# Mutating an antibody against a YhcH/YjgK/YiaL family protein

The target was a YhcH/YjgK/YiaL family protein from Eubacteriales.

Target sequence: MIVDHIKNIERYRGIDDNVLKALSYIKEFASDTSRKDGKYELVPGEIILHVITKETHDRSDARMEIHKNFMDIHYIIKGAESCYVSELPSMEEIDYSEETDNGFWDCQDTGRIQIKEGEFYSVWPLEPHCPLCNAGDEKRLIRKIIAKVKVNR

Starting antibody Fv, numbered sequentially along each chain: VH: QVQLVQSGAEVKKPGASVKVSCKASGYTFTSNTINWVRQAPRQGLEWMGMINPRNGFTRYAQKFKDRVTMTRDTSTSTVYMELSSLRSEDTAVYYCARRAKTGNGHVPMAYWGQGTLVTVSS VL: DIVMTQTPLSLSVTPGQPASISCRSSESLEDIRRITWLYWYLHKPGQPPQLLIYLVSKRASGVPDRFSGSGSGTDFTLKISRVEAEDVGVYYCMQGVGLPSTFGGGTKVEIK

Every structure and every effect on binding described here was predicted by computer rather than measured.

## Design 1: heavy T102I

Heavy T102, in CDR-H3, only grazed target M91, E92, I94 and Y96. Replacing it with isoleucine was predicted to be severely damaging, and the starting design remained the baseline. The variant could not be placed reliably on the target. Such faint contacts did not explain so large a loss, though the loop may have been ill suited to a bulkier, wholly nonpolar side chain.

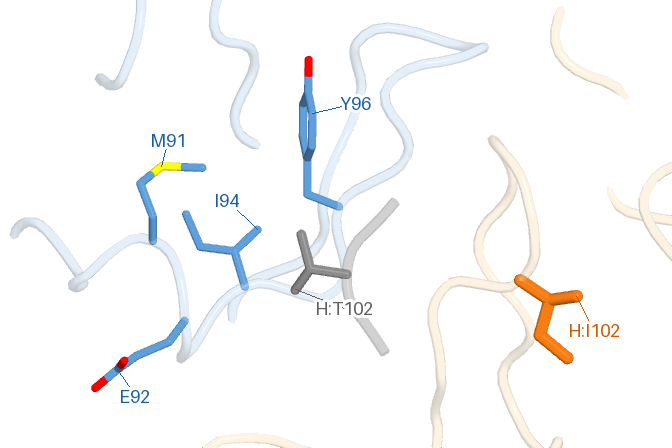
Heavy T102I laid onto the starting pose, with the old side chain in gray, the new one in orange, and target M91, E92, I94 and Y96 in blue. These views use one predicted model apiece and draw its polar contacts as dashes; the text counts only contacts that most of the models share.

## Design 2: heavy H106F

Further along CDR-H3, heavy H106 lay against target S97, T100, N102 and F104, hydrogen bonding to T100 and the backbone of D95 and N102. Phenylalanine was predicted to be highly damaging and was dropped. No trustworthy complex emerged. Phenylalanine keeps a flat ring but lacks histidine's nitrogens, so the lost hydrogen bonds were a likely cause.

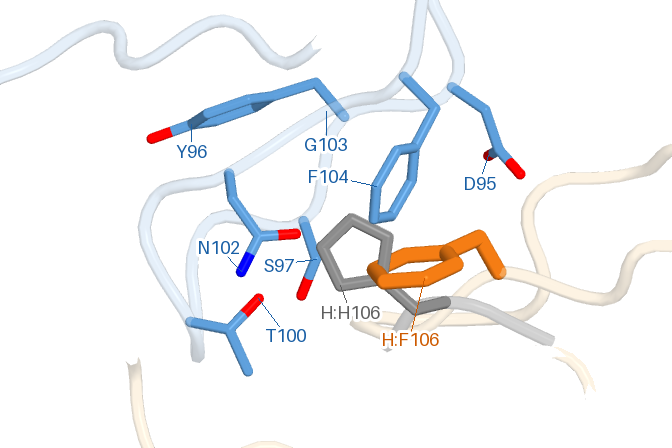
Heavy H106F among target D95, S97, T100, N102 and F104.

## Design 3: heavy T33I

Heavy T33, in CDR-H1, formed a hydrogen bond with target D106. The change to isoleucine was predicted to be very damaging, leaving the baseline as it was. The binding geometry was again uncertain. Removing the hydroxyl probably left the target's carboxylate facing hydrocarbon where it had had a polar partner.

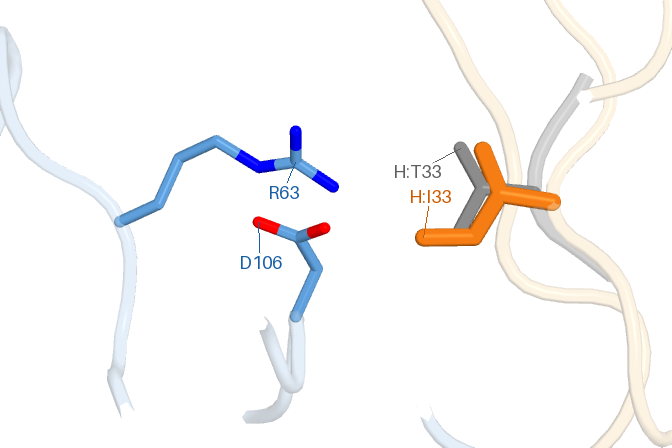
Heavy T33I beside target R63 and D106.

## Design 4: light R33N

Light R33, in CDR-L1, made salt bridges with target E65 and D72, and both touched and hydrogen bonded to target N102. It also sat near the positive charge of target K148. Asparagine was predicted to be strongly advantageous, and this design became the baseline.

Light N33 gave up the salt bridges but hydrogen bonded to target E65 and N102, still resting against the latter. Elsewhere, heavy S31 gained a hydrogen bond to target E92, while heavy H106 traded its bond to the target N102 backbone for further bonding and packing with target D95. A short, neutral amide plausibly satisfied this polar site without being repelled by target K148.

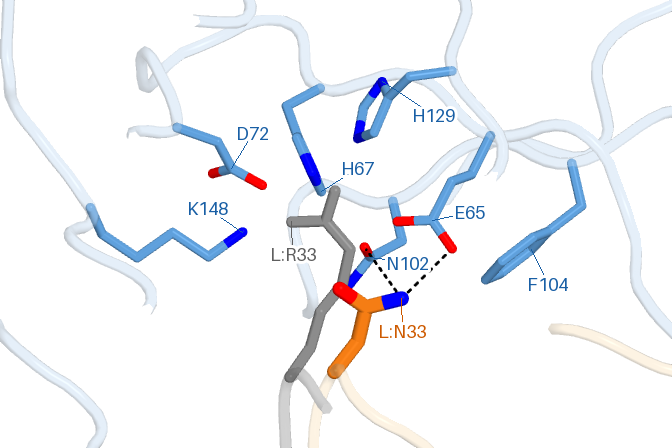
Light R33N with target E65, D72, N102 and K148 among the surrounding residues.

## Design 5: light R34Y

The neighboring light R34 leaned on target H50 and hydrogen bonded to it. Tyrosine was predicted to be tolerated, with no real change, and was not kept. Its ring still met target H50, but the hydrogen bond disappeared. Among other shifts, heavy M50 reached target R63, heavy S31 lost target E92, and light D31 came near the like charge of target E65. These gains and losses may have canceled out.

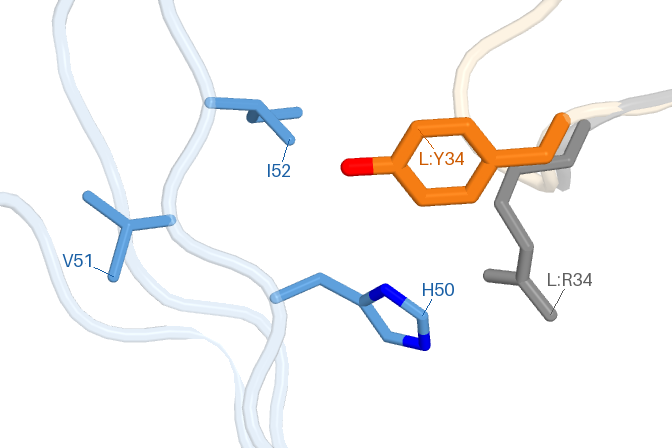
Light R34Y next to target H50, V51 and I52.

## Design 6: light I32V

In the baseline, light I32 of CDR-L1 nestled against a hydrophobic patch formed by target I52, L132 and I146. Trimming it to valine was predicted to be damaging, so isoleucine stayed. Valine only brushed target I52 and K54, while heavy T102 exchanged its packing on target Y96 for a backbone hydrogen bond. With one carbon fewer, valine was apparently too short to cover the patch.

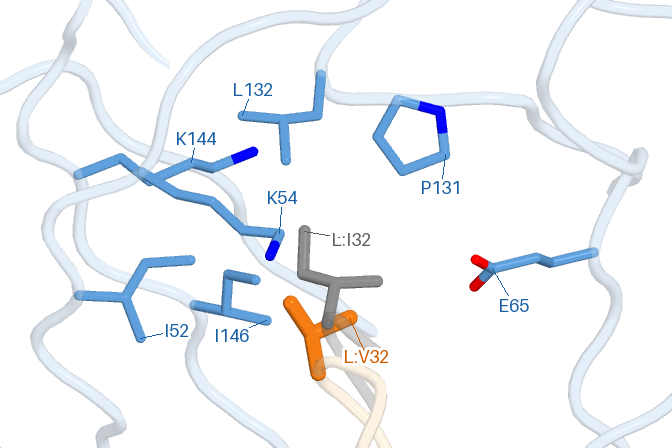
Light I32V near target I52, K54, L132 and I146.

## Design 7: heavy T102N

By now, heavy T102 hydrogen bonded to the backbone of target I94 and rested on target Y96. Asparagine was predicted to be tolerated, leaving the baseline unchanged. The new residue held no lasting contact with the target, and heavy S31 and R99 lost hydrogen bonds to target E92. This suggested that threonine's particular contacts were dispensable when another small polar residue took its place.

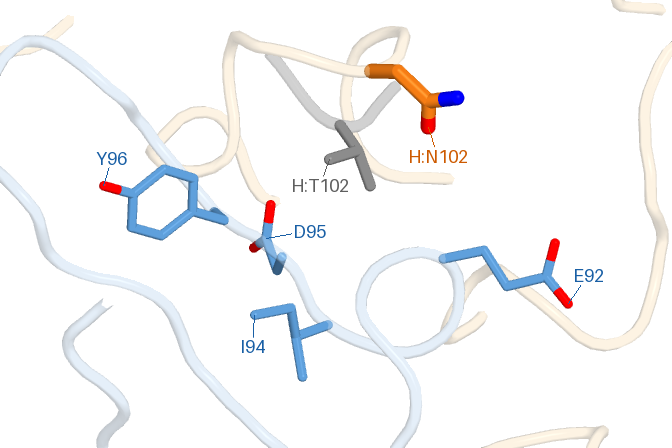
Heavy T102N alongside target E92, I94, D95 and Y96.

## Design 8: heavy T102S

Serine kept the hydroxyl but removed the methyl group of the same threonine, which contacted target I94 and Y96. The predicted effect was neutral, and threonine was retained. Heavy S102 hydrogen bonded to the backbone of both target residues, although the packing on target Y96 was lost, as was the bond from heavy R99 to the target E92 backbone. Taken with isoleucine and asparagine, this implied that being small and polar mattered more here than any one contact.

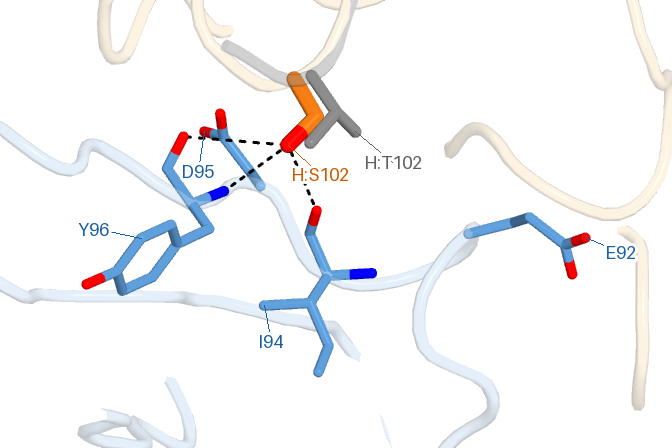
Heavy T102S with target E92, I94, D95 and Y96.

## Design 9: light R34F

Light R34, still touching and hydrogen bonding to target H50, was changed to phenylalanine. This mutation was predicted to be advantageous and joined light R33N in the baseline. The ring lay against both target H50 and I52, extending the hydrophobic contact beside light I32. Tyrosine had not engaged target I52, perhaps because its hydroxyl needed water or a polar partner and held the ring differently.

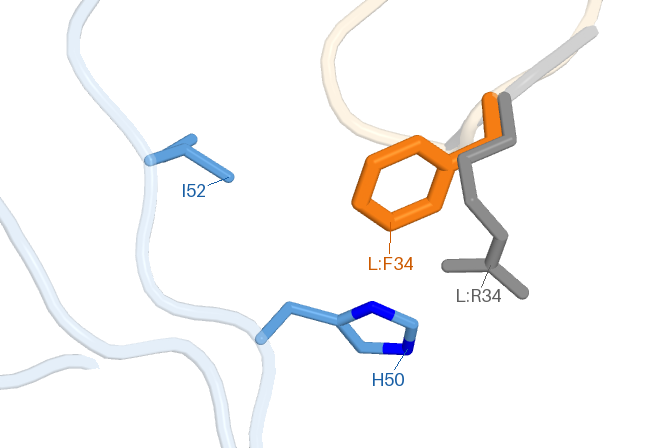
Light R34F beside target H50 and I52.

## Design 10: heavy R59Q

Heavy R59, in CDR-H2, touched target S60 and hydrogen bonded to its backbone, close to the like charge of the target's own R59. Glutamine was predicted to be tolerated without benefit and was not carried forward. It removed the charge conflict and bonded to the backbone of target A62 instead. Heavy M50 and N55 gained contacts, heavy S31 lost its packing, and heavy H106 shifted its bonding. The repulsion may have been mild, or its relief offset by these rearrangements.

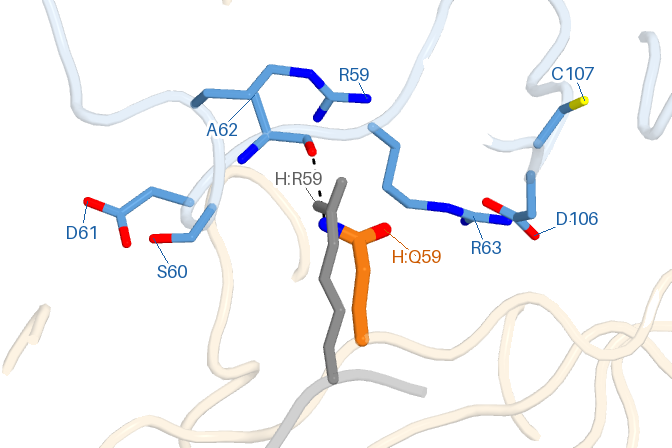
Heavy R59Q near target R59, S60, A62 and D106.

## Design 11: light G96A

Light G96, in CDR-L3, hydrogen bonded to target R63 through its backbone. Alanine was predicted to make essentially no difference, so the baseline kept glycine. The bond persisted and no new contact appeared, suggesting that the added methyl group fit but found nothing useful to touch.

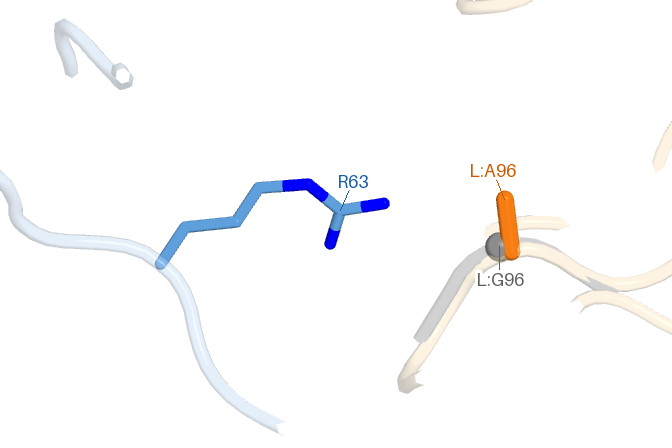
Light G96A next to target R63.

## Design 12: light D31Y

Light D31, in CDR-L1, made only glancing contact with target K54 and F104. Tyrosine here was predicted to be severely damaging and was discarded.

The ring did settle against target K54 and L132, and light K58 and L99 gained packing elsewhere. However, light E30 lost its backbone hydrogen bond to target K54, light I32 lost target L132, and heavy S31 came away from target E92. The bulky ring seemed to have won its contacts by displacing its neighbors. Aspartate may also have helped shape the loop.

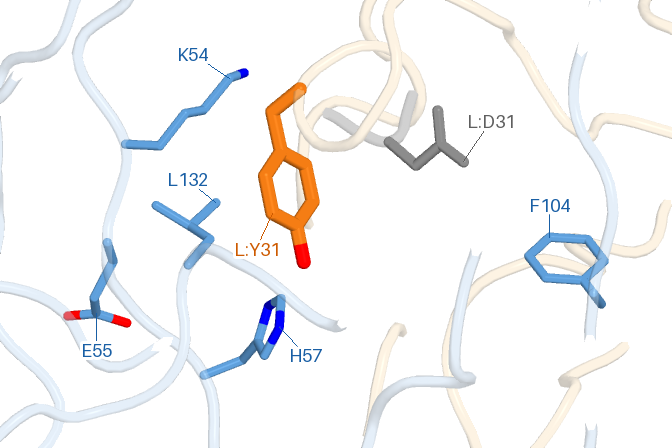
Light D31Y among target K54, E55, H57, F104 and L132.

## Design 13: heavy F57Y

Heavy F57, in CDR-H2, lay across target D106, C107 and Q108. Adding a hydroxyl to make tyrosine was predicted to be tolerated but no better, and phenylalanine stayed. The same residues remained in contact, so the ring probably did the work in both versions.

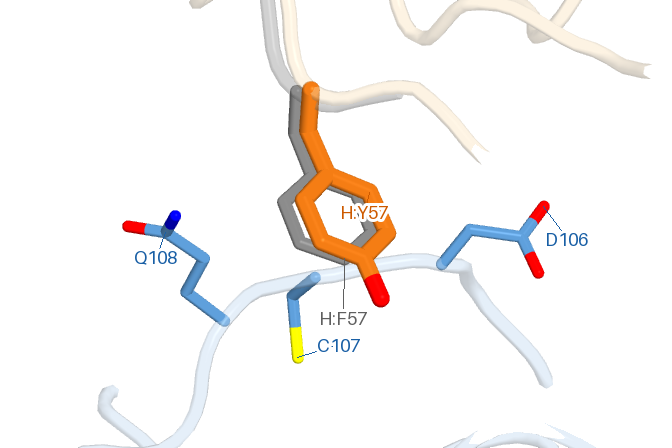
Heavy F57Y with target D106, C107 and Q108.

## Design 14: light L99Y

Light L99, in CDR-L3, rested on target D61, and their backbones shared a hydrogen bond. Tyrosine was predicted to be advantageous and entered the baseline. It preserved both interactions, added packing against target R63 and D106, and hydrogen bonded to D106. The likely benefit came from a broad ring that spanned these charged residues while carrying a hydroxyl suited to the aspartate.

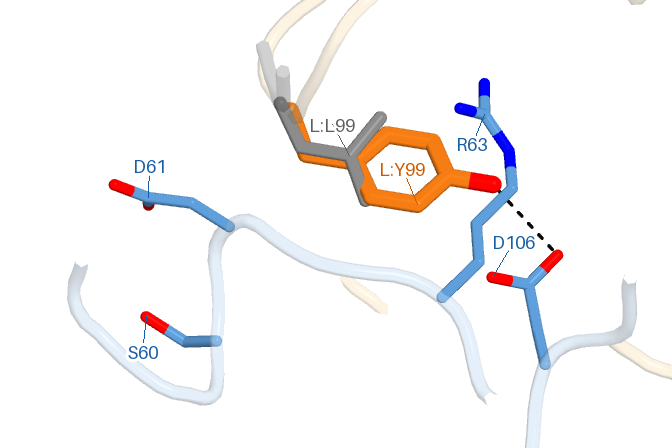
Light L99Y beside target S60, D61, R63 and D106.

## The best design and what this target wants

The best design was design 14, carrying light R33N/R34F/L99Y with an unchanged heavy chain. Together, these mutations were predicted to be strongly advantageous over the start.

Final sequence: VH: QVQLVQSGAEVKKPGASVKVSCKASGYTFTSNTINWVRQAPRQGLEWMGMINPRNGFTRYAQKFKDRVTMTRDTSTSTVYMELSSLRSEDTAVYYCARRAKTGNGHVPMAYWGQGTLVTVSS VL: DIVMTQTPLSLSVTPGQPASISCRSSESLEDINFITWLYWYLHKPGQPPQLLIYLVSKRASGVPDRFSGSGSGTDFTLKISRVEAEDVGVYYCMQGVGYPSTFGGGTKVEIK

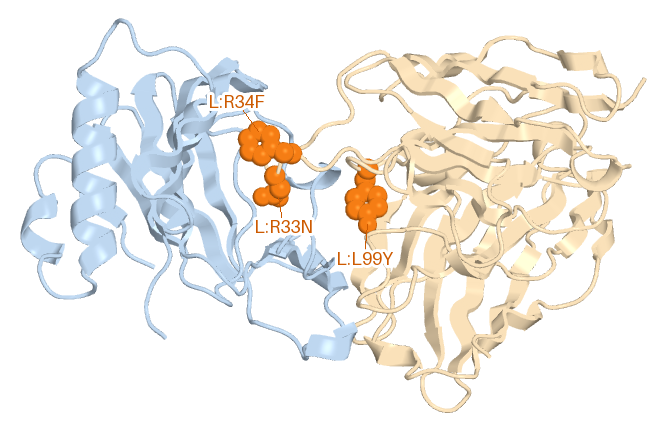
The final complex, with the target in pale blue, the antibody in pale orange, and the side chains that differ from the start as orange spheres.

On the light chain, the predictions favored hydrophobic side chains around target I52: isoleucine rather than the shorter valine at light 32, and phenylalanine at light 34. Between them, light 33 did better with a neutral amide than with arginine, facing a site that held both target E65 and K148. At light 99, they favored a ring able to hydrogen bond to target D106.

On the heavy chain, they favored keeping polar side chains: T33 for target D106, H106 for target D95 and T100, and a small polar residue at heavy 102. Heavy 57 accepted either aromatic ring tried, heavy 59 accepted glutamine, and light 96 accepted alanine. The salt bridges from heavy R54, heavy R99 and light K58 to target E93, D95 and E99, respectively, also lined the modelled interface but were never tested.

Above all, the predictions argued against nonpolar replacements at heavy 33, 102 and 106, and against a bulky ring at light 31. Even residues that scarcely touched this target could be costly to change.